# A nanobody against a methyltransferase type 11 domain-containing protein

Let's begin with a threonine. It sat on a loop of our target, a methyltransferase type 11 domain-containing protein, where the starting nanobody met it with both framework and CDR3. Every structure and outcome here came from a model's prediction, and none was measured at the bench.

The target: MSEKRMSIQNNRNTAAAKAEAAYDPSMLNGTPRLDQSSVLAAYARWAPFYDFVFSRSFGFGRLFGLARRNALAHINARQGSLLEIGVGTGVALGDYARHLQVTGIDLSPEMLRVARKKVRDEGLTHVVDLLEMDASRLTFADGTFDTAATMFTITVVPHPEAVMAEIERVLKPGGEALIVSHFASERGWRHGLETLMTPLTSRLGWRPDFPVARLLDRPGLRHLETRSLDPFGVFSMVRLQRV

The starting nanobody: QVQLVESGGGPVEAGGSLRLSCAASGRTSSIYSMAWFRQAPGKEREFLSVLRWSFDDASIADSVKGRFTMSRDPAKITVYLQMNGLKPEDTAVYYCAAGTNKYSGRLLDPSAYSDWGQGTQVTVSS

Predicted complex (target, then binder):
């Protein structure tokens, strides 16, 4: 009941877009940019296509799957309670080891309806609950989880620093955060490509120029590693530990 | 802190049906899930079903899927276990459990549940 009251509330590849180099930082500034409403609208518009396009598209779908599998290998070696932020339609839920106690959250009730059906149909009793919740305002107590994971989500939320603050709060001391996404390269041809893609992907709610440094400026979370999850370095896992 | 009272058990012939009820009272706002377990003589408690409060429908254990269903009264903190096609091997004490133990313990494990009913006996004669 109380969670429902707090969760009221509110992105951005399929398209081969025109190469319009009309990047303007102020376009993200005075109107709702990556606020909760914009993120929810972009998420809902593209949600039916995320699993279809990225899991079935040649190349990118395989990279998403490989990155997820590699992250899951680390997660499944851990013990205890796991929070998945941005559970979506529950693609990863069946692949978590059964010794984990999994709680998932998402802002989209439509996504959660699909994820809940999956949990019921597949008998996923290691999934404790799936909740509608804003990741920047978690309703869990301090020190609730041994592991917090977010995959392909942190770069599309409006306030990633607030999400990181909540992750820090709900992790037990010694617990780990595992953040999987595409992060901006620091150099080379990939940096140039990512910079050129930003005006297009911002209209779609995706941020290919998201620097990993935005996640690391927290003394309460010690950086353990940043590791590529695919041979091309498209997706990385950032491992952080609650001090 | 949460009190659970099961009812609806008793003797029944093979092939018959029973509907168990579990009414919760006390600090029911802390409940996140409710579950049914059973324990046959000399055996461990067996998970049967769970309804997470955020879900519309319950999850049912494979061993009883198709015969047992679990539901909730939309107006109350009461859950039901409808048991059809009962067999002698269904003879057991049936327990209702409430989960207030936030986000730890797998739902098939009895340790995930903080509050338990006294149990109701179901006896299926051949």
């Amino acid at each position: 009941m109380s969670e429902k009251r707090m969760s009221i509330q509110n992105n951005r590849n399929t398209a081969a877009a025109k190469a319009e180099a009309a990047y303007d930082p102020s376009m993200l500034n005075g109107t709702p940019r990556l606020d909760q409403s914009s993120v929810l609208a972009a998420y809902a518009r593209w949600a039916p296509f995320y699993d279809f396009v990225f899991s079935r598209s040649f190349g990118f779908g395989r990279l998403f799957g490989l990155a997820r599998r590699n992250a899951l290998a680390h997660i499944n070696a851990r013990q205890g309670s796991l929070l998945e932020i941005g559970v979506g339609t529950g693609v990863a839920l069946g692949d978590y080891a059964r010794h984990l106690q999994v709680t998932g959250i998402d802002l989209s009730p439509e996504m959660l309806r699909v994820a809940r059906k999956k949990v019921r149909d597949e008998g996923l009793t290691h999934v404790v609950d799936l909740l509608e919740m804003d990741a920047s305002r978690l309703t869990f107590a301090d020190g609730t989880f041994d592991t917090a994971a977010t995959m392909f989500t942190i770069t599309v939320v409006p306030h990633p620093e607030a999400v990181m603050a909540e992750i820090e709060r709900v992790l037990k001391p010694g617990g780990e955060a595992l953040i999987v996404s595409h992060f901006a390269s620091e150099r080379g041809w990939r940096h140039g490509l990512e910079t050129l893609m930003t005006p297009l992907t911002s209209r779609l709610g995706w941020r290919p120029d998201f620097p990993v440094a935005r996640l690391l400026d927290r003394p309460g979370l010690r950086h353990l590693e940043t590791r590529s999850l695919d041979p091309f370095g498209v997706f990385s896992m950032v491992r952080l530990q609650r001090v | 802190q949460v009190q659970l009272v099961e009812s609806g058990g008793g003797p029944v012939e093979a092939g018959g049906s029973l509907r168990l009820s579990c009414a919760a009272s006390g600090r029911t706002s802390s409940i996140y899930s409710m579950a049914w377990f059973r324990q046959a003589p000399g055996k461990e408690r067996e998970f049967l079903s769970v309804l997470r409060w955020s879900f519309d429908d319950a999850s049912i254990a494979d061993s009883v899927k198709g015969r047992f269903t679990m539901s909730r009264d939309p107006a109350k903190i009461t859950v039901y276990l409808q048991m059809n096609g009962l067999k002698p091997e269904d003879t057991a004490v049936y327990y209702c459990a409430a989960g207030t133990n936030k986000y730890s313990g797998r739902l098939l494990d009895p340790s995930a549940y903080s509050d338990w009913g006294q149990g109701t006996q179901v006896t299926v004669s051949s």

Numbering ran sequentially along each chain, without an antibody scheme. That threonine was T125, and the binder's F47, L107 and L108 gathered around it. CDR2 reached the same loop, a helix carrying the target's R116 and R120, and a strand carrying its D129. Each variant was made from the best design so far, the incumbent, and compared with it.

## L107R

This CDR3 swap left the nanobody less likely to bind, by the model. Leucine had lain against the target's T125 and V128, sharing a backbone hydrogen bond with T125. Arginine kept only a contact with T125, and the pose shifted. A charged side chain probably suited the greasy valine poorly.

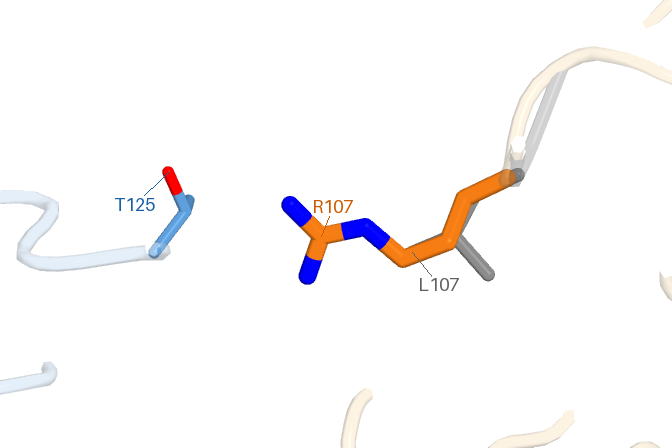
L107R beside the target's T125, with the old binder laid onto the new pose (old side chain gray, new orange, target blue). Here and below, any dashes link polar atoms that lie close in one sampled model; the text counts only contacts that most of the models share.

## R52K

Lysine at this CDR2 position was predicted to destabilize the complex severely. Arginine had hydrogen-bonded to the backbone of the target's L124, V127 and V128; with lysine, the model found no reliable placement. Both are positive, so arginine's broad, branched array of donors was probably what counted.

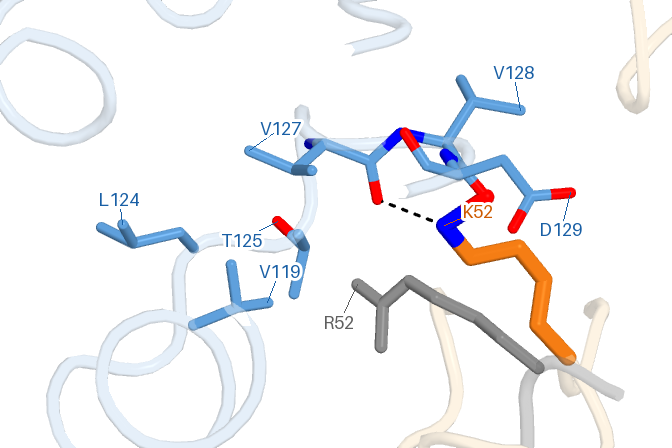
R52K with the target's L124, V127, V128 and neighbors.

## D57S

By the model, this CDR2 swap made binding far less likely. Aspartate had rested against the target's R120, and the serine variant could not be docked with confidence. A negative charge near that arginine may have helped.

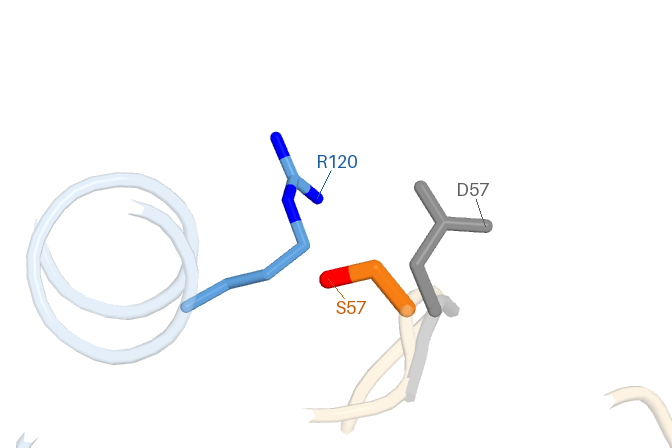
D57S by the target's R120, with the variant laid onto the earlier pose.

## G99I and L108S

Together, these CDR3 swaps were predicted to be strongly destabilizing. Glycine had made no consistent target contact, while leucine had touched the target's T125. No dependable pose remained, and either a crowded loop or a lost contact could have been responsible.

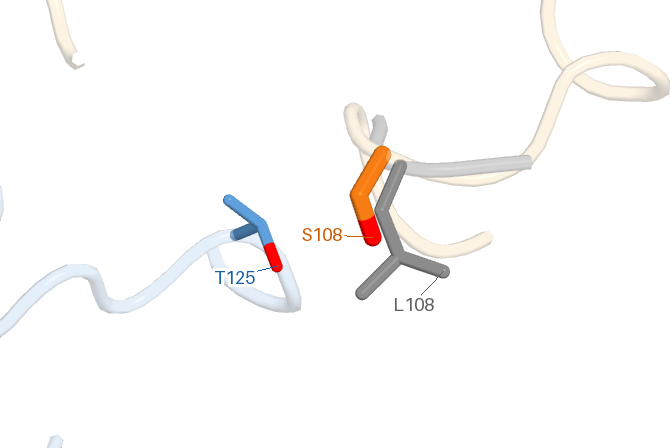
L108S by the target's T125, with the variant laid onto the earlier pose.

## S54T and D57N

This CDR2 pair was far less likely to bind, by the model. The binder's S54 had hydrogen-bonded to the target's R116, D129 and L130, and D57 had met R120. The swaps added a methyl and removed a charge, and the pose became uncertain, with neither singled out as the cause.

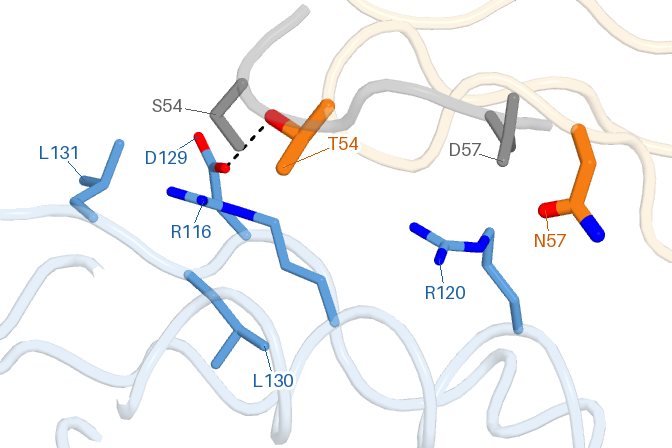
S54T and D57N with the target's R116, R120, D129 and L130.

## L108N

Asparagine here in CDR3 was predicted to stabilize the complex greatly. Leucine had simply leaned on the target's T125; asparagine kept that contact and added a hydrogen bond. Threonine offers a hydroxyl as well as a methyl, so a neutral amide plausibly made a fuller partner. This became the incumbent.

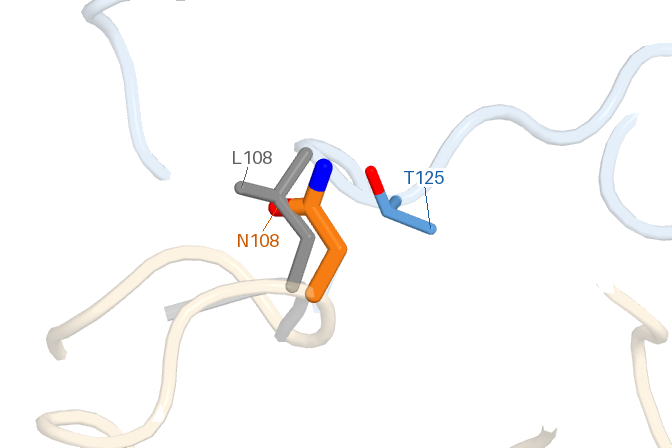
L108N beside the target's T125.

## F55L

The model judged this CDR2 variant much less likely to bind. Phenylalanine had spread across the target's R116, V119, R120 and L130, and leucine gave no trustworthy pose. Being hydrophobic was apparently not enough; a flat ring may have better covered the aliphatic side chains and arginine stems.

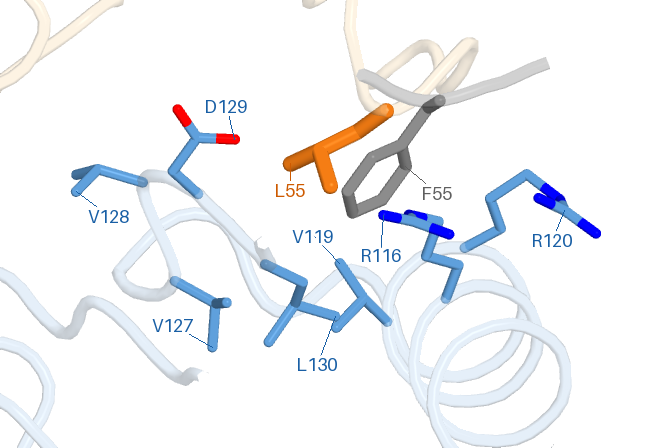
F55L among the target's R116, V119, R120 and L130.

## Y32R and S104N

These swaps, in CDR1 and CDR3 respectively, made binding more likely, by the model. Neither residue at 32 held a lasting target contact. Serine had grazed the target's Q101, asparagine grazed S81 too, and the binder's Y103 regained a contact with T103. Such light touches hardly explained the gain, and neither swap could claim it alone. Both were carried forward.

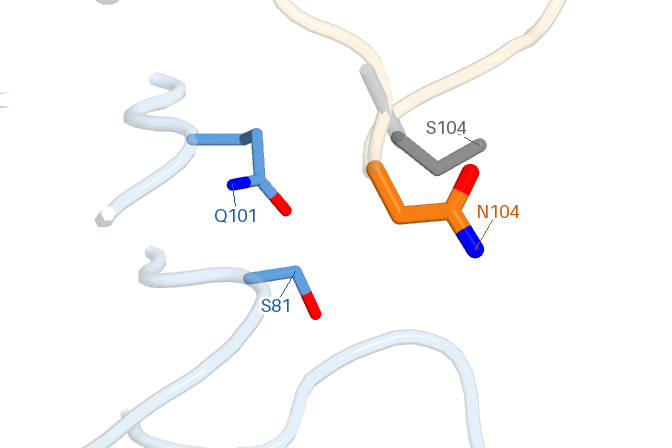
S104N near the target's S81 and Q101.

## S54Y

A large destabilization was predicted for tyrosine at this CDR2 position. Serine had tucked in by the target's R116, D129 and L130, hydrogen-bonding to each, whereas the variant had no credible pose. The ring was probably too bulky for that spot.

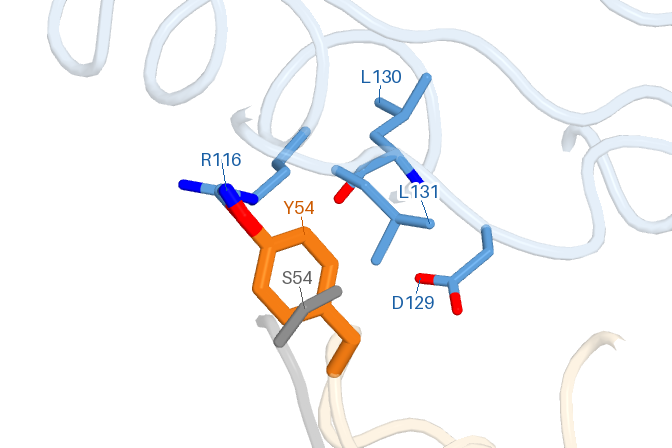
S54Y with the target's R116, D129, L130 and L131.

## R106G

Removing this CDR3 side chain was predicted to stabilize the complex. Arginine had bonded to the backbone of the target's R98 and touched H126; glycine only brushed Q101, T125 and H126. But the binder's N101 now met the target's V128 and hydrogen-bonded to D129, while Y103 traded T103 and F140 for S81. Perhaps glycine let the loop settle differently. It joined the incumbent.

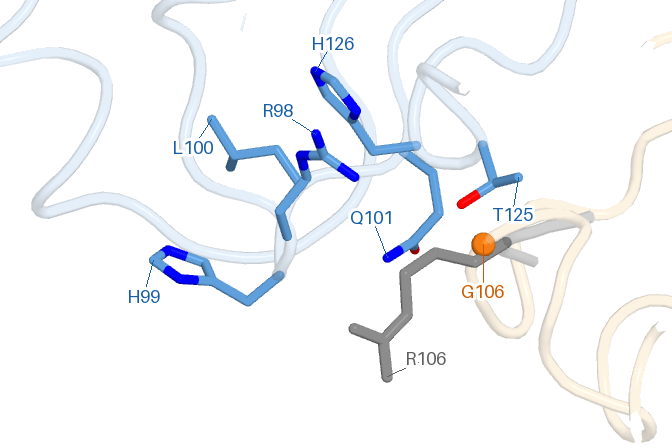
R106G near the target's R98, Q101, T125 and H126.

## Y103F

Predicted stability was essentially unchanged by this CDR3 swap. Both rings lay against the target's S81, Q101, V128, T144 and F145, which suggested that the hydroxyl contributed little. The incumbent kept its tyrosine.

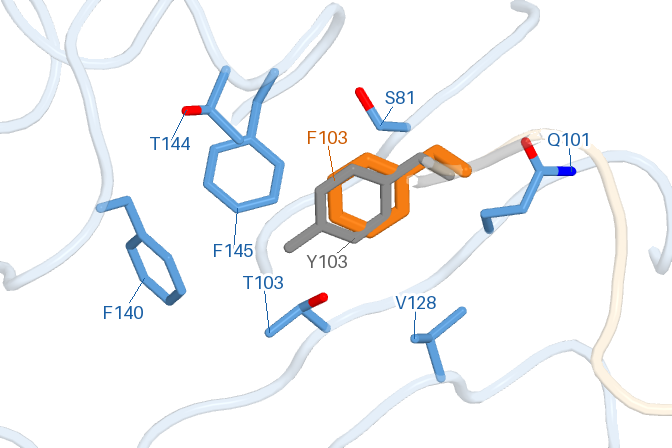
Y103F among the target's S81, Q101, V128, T144 and F145.

## N108E

With glutamate in this CDR3 position, the model considered binding less likely. Asparagine's hold on the target's T125 vanished, the pose shifted, and the binder's F47 left T125 too. The binder's R32 gained a salt bridge to the target's D129 but came near the like-charged R116. Glutamate, longer and unable to donate a hydrogen bond, seemed a poor substitute.

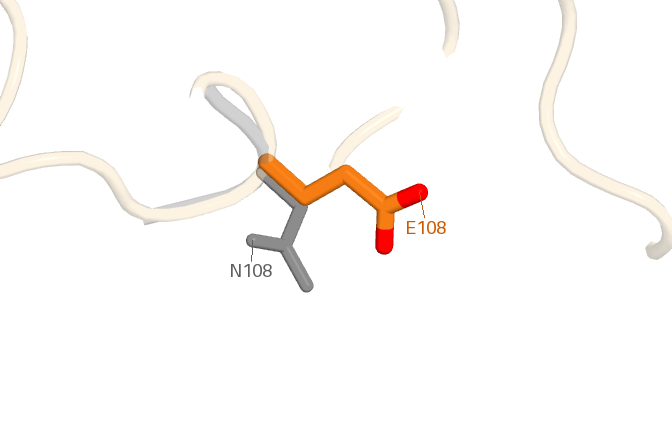
N108E, with the old binder laid onto the new pose and no target residue close enough to draw.

## S59D

This CDR2 variant was about as likely to bind as the incumbent, by the model. Serine had skimmed the target's V119 and R120; aspartate also skimmed G123, L124 and T125. More glancing contacts brought no evident benefit, so serine stayed.

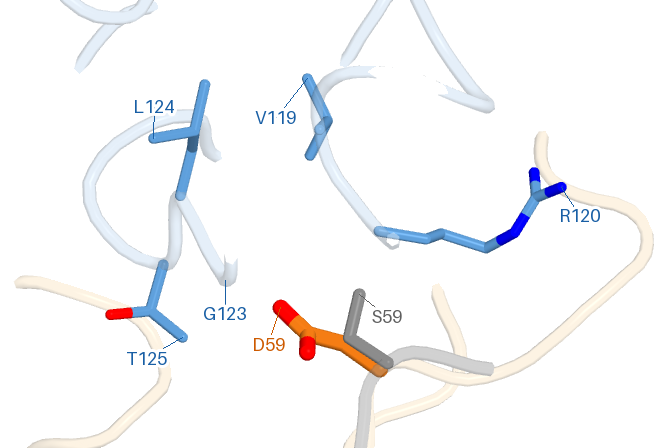
S59D near the target's V119, R120, G123, L124 and T125.

## Y103R and L107Y

The prediction for this CDR3 pair was a sharp loss of stability. Arginine kept the target's V128 and made a backbone hydrogen bond with T144, but gave up the ring's contacts with S81, Q101 and F145. Tyrosine at 107 touched V128 but lost the backbone bond to T125, and the pose moved. Either swap could have done the damage.

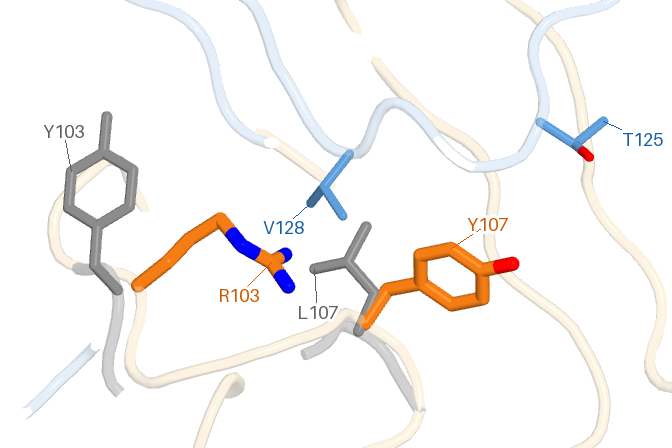
Y103R and L107Y with the target's T125 and V128, the old binder laid onto the new pose.

## A58W

Tryptophan in this CDR2 position made binding far less likely, by the model. Like alanine, it scarcely reached the target's R120. Meanwhile the binder's R52, S54 and F55 lost contacts with the target's V128, L130 and R120, respectively. The bulk probably disturbed its neighbors.

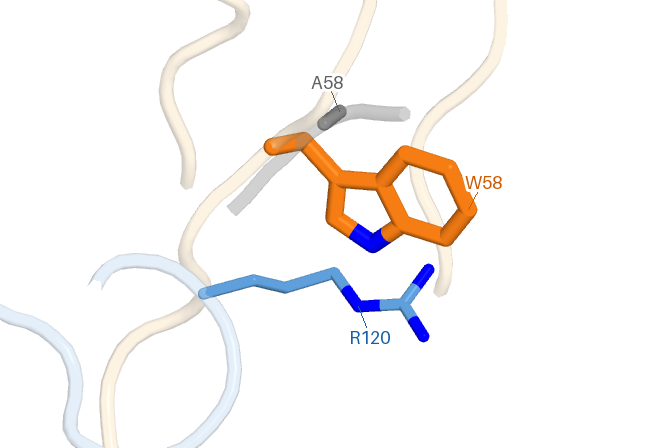
A58W near the target's R120.

## S54N and N108K

These swaps in CDR2 and CDR3 were predicted to destabilize the complex markedly. Asparagine at 54 kept the hydrogen bond to the target's D129 but lost serine's bond to the L130 backbone. Lysine at 108 let go of the target's T125, as did the binder's F47. With both regions affected, the blame could not be divided.

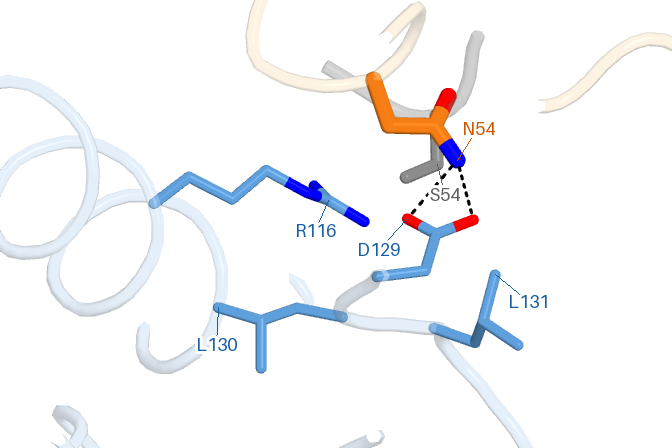
S54N with the target's R116, D129, L130 and L131.

## S54N and D57A

Here the model found binding much less likely. In CDR2, asparagine again held the target's D129 without the L130 bond, and alanine still touched R120, though without a charge. Farther off, the binder's N108 lost its hydrogen bond to T125. Neither swap was tested alone, so the cause stayed open.

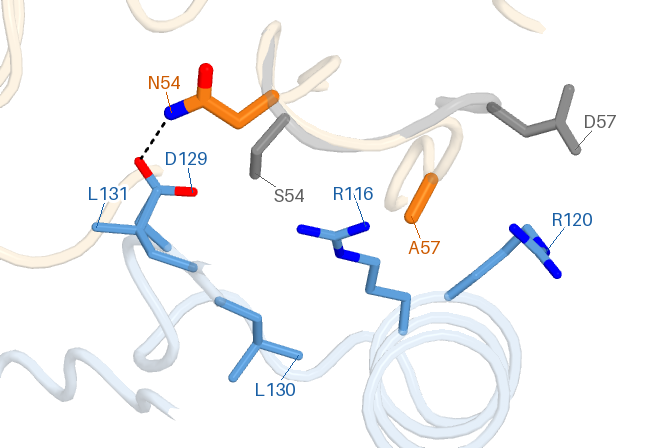
S54N and D57A with the target's R116, R120, D129 and L130.

## What this target wanted

The best design carried Y32R, S104N, R106G and L108N. By the model, it was far more likely to bind than the starting nanobody, and its interface was confidently predicted.

Its sequence: QVQLVESGGGPVEAGGSLRLSCAASGRTSSIRSMAWFRQAPGKEREFLSVLRWSFDDASIADSVKGRFTMSRDPAKITVYLQMNGLKPEDTAVYYCAAGTNKYNGGLNDPSAYSDWGQGTQVTVSS

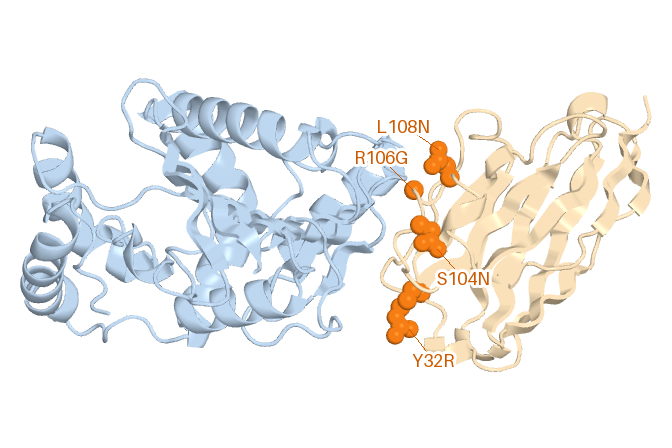
The whole final complex, target pale blue and binder pale orange, with side chains changed from the start as orange spheres.

So, back to our threonine. Around the target's T125, the predictions favored a neutral amide at binder position 108 and leucine at 107 with its backbone hydrogen bond, with F47 alongside. Elsewhere in CDR3, they favored glycine at 106, with N101 reaching the target's D129, and an aromatic ring at 103, either tyrosine or phenylalanine.

In CDR2, they favored what was already there: arginine at 52 for the target's loop backbone, a small serine at 54 for D129 and L130, phenylalanine at 55 against the helix, and aspartate at 57 beside R120.

They disfavored bulk at 54 or 58, arginine at 107 and charge at 108, although lysine there was only tried in a pair. Even mild-looking swaps, such as R52K and F55L, were predicted to cost a great deal.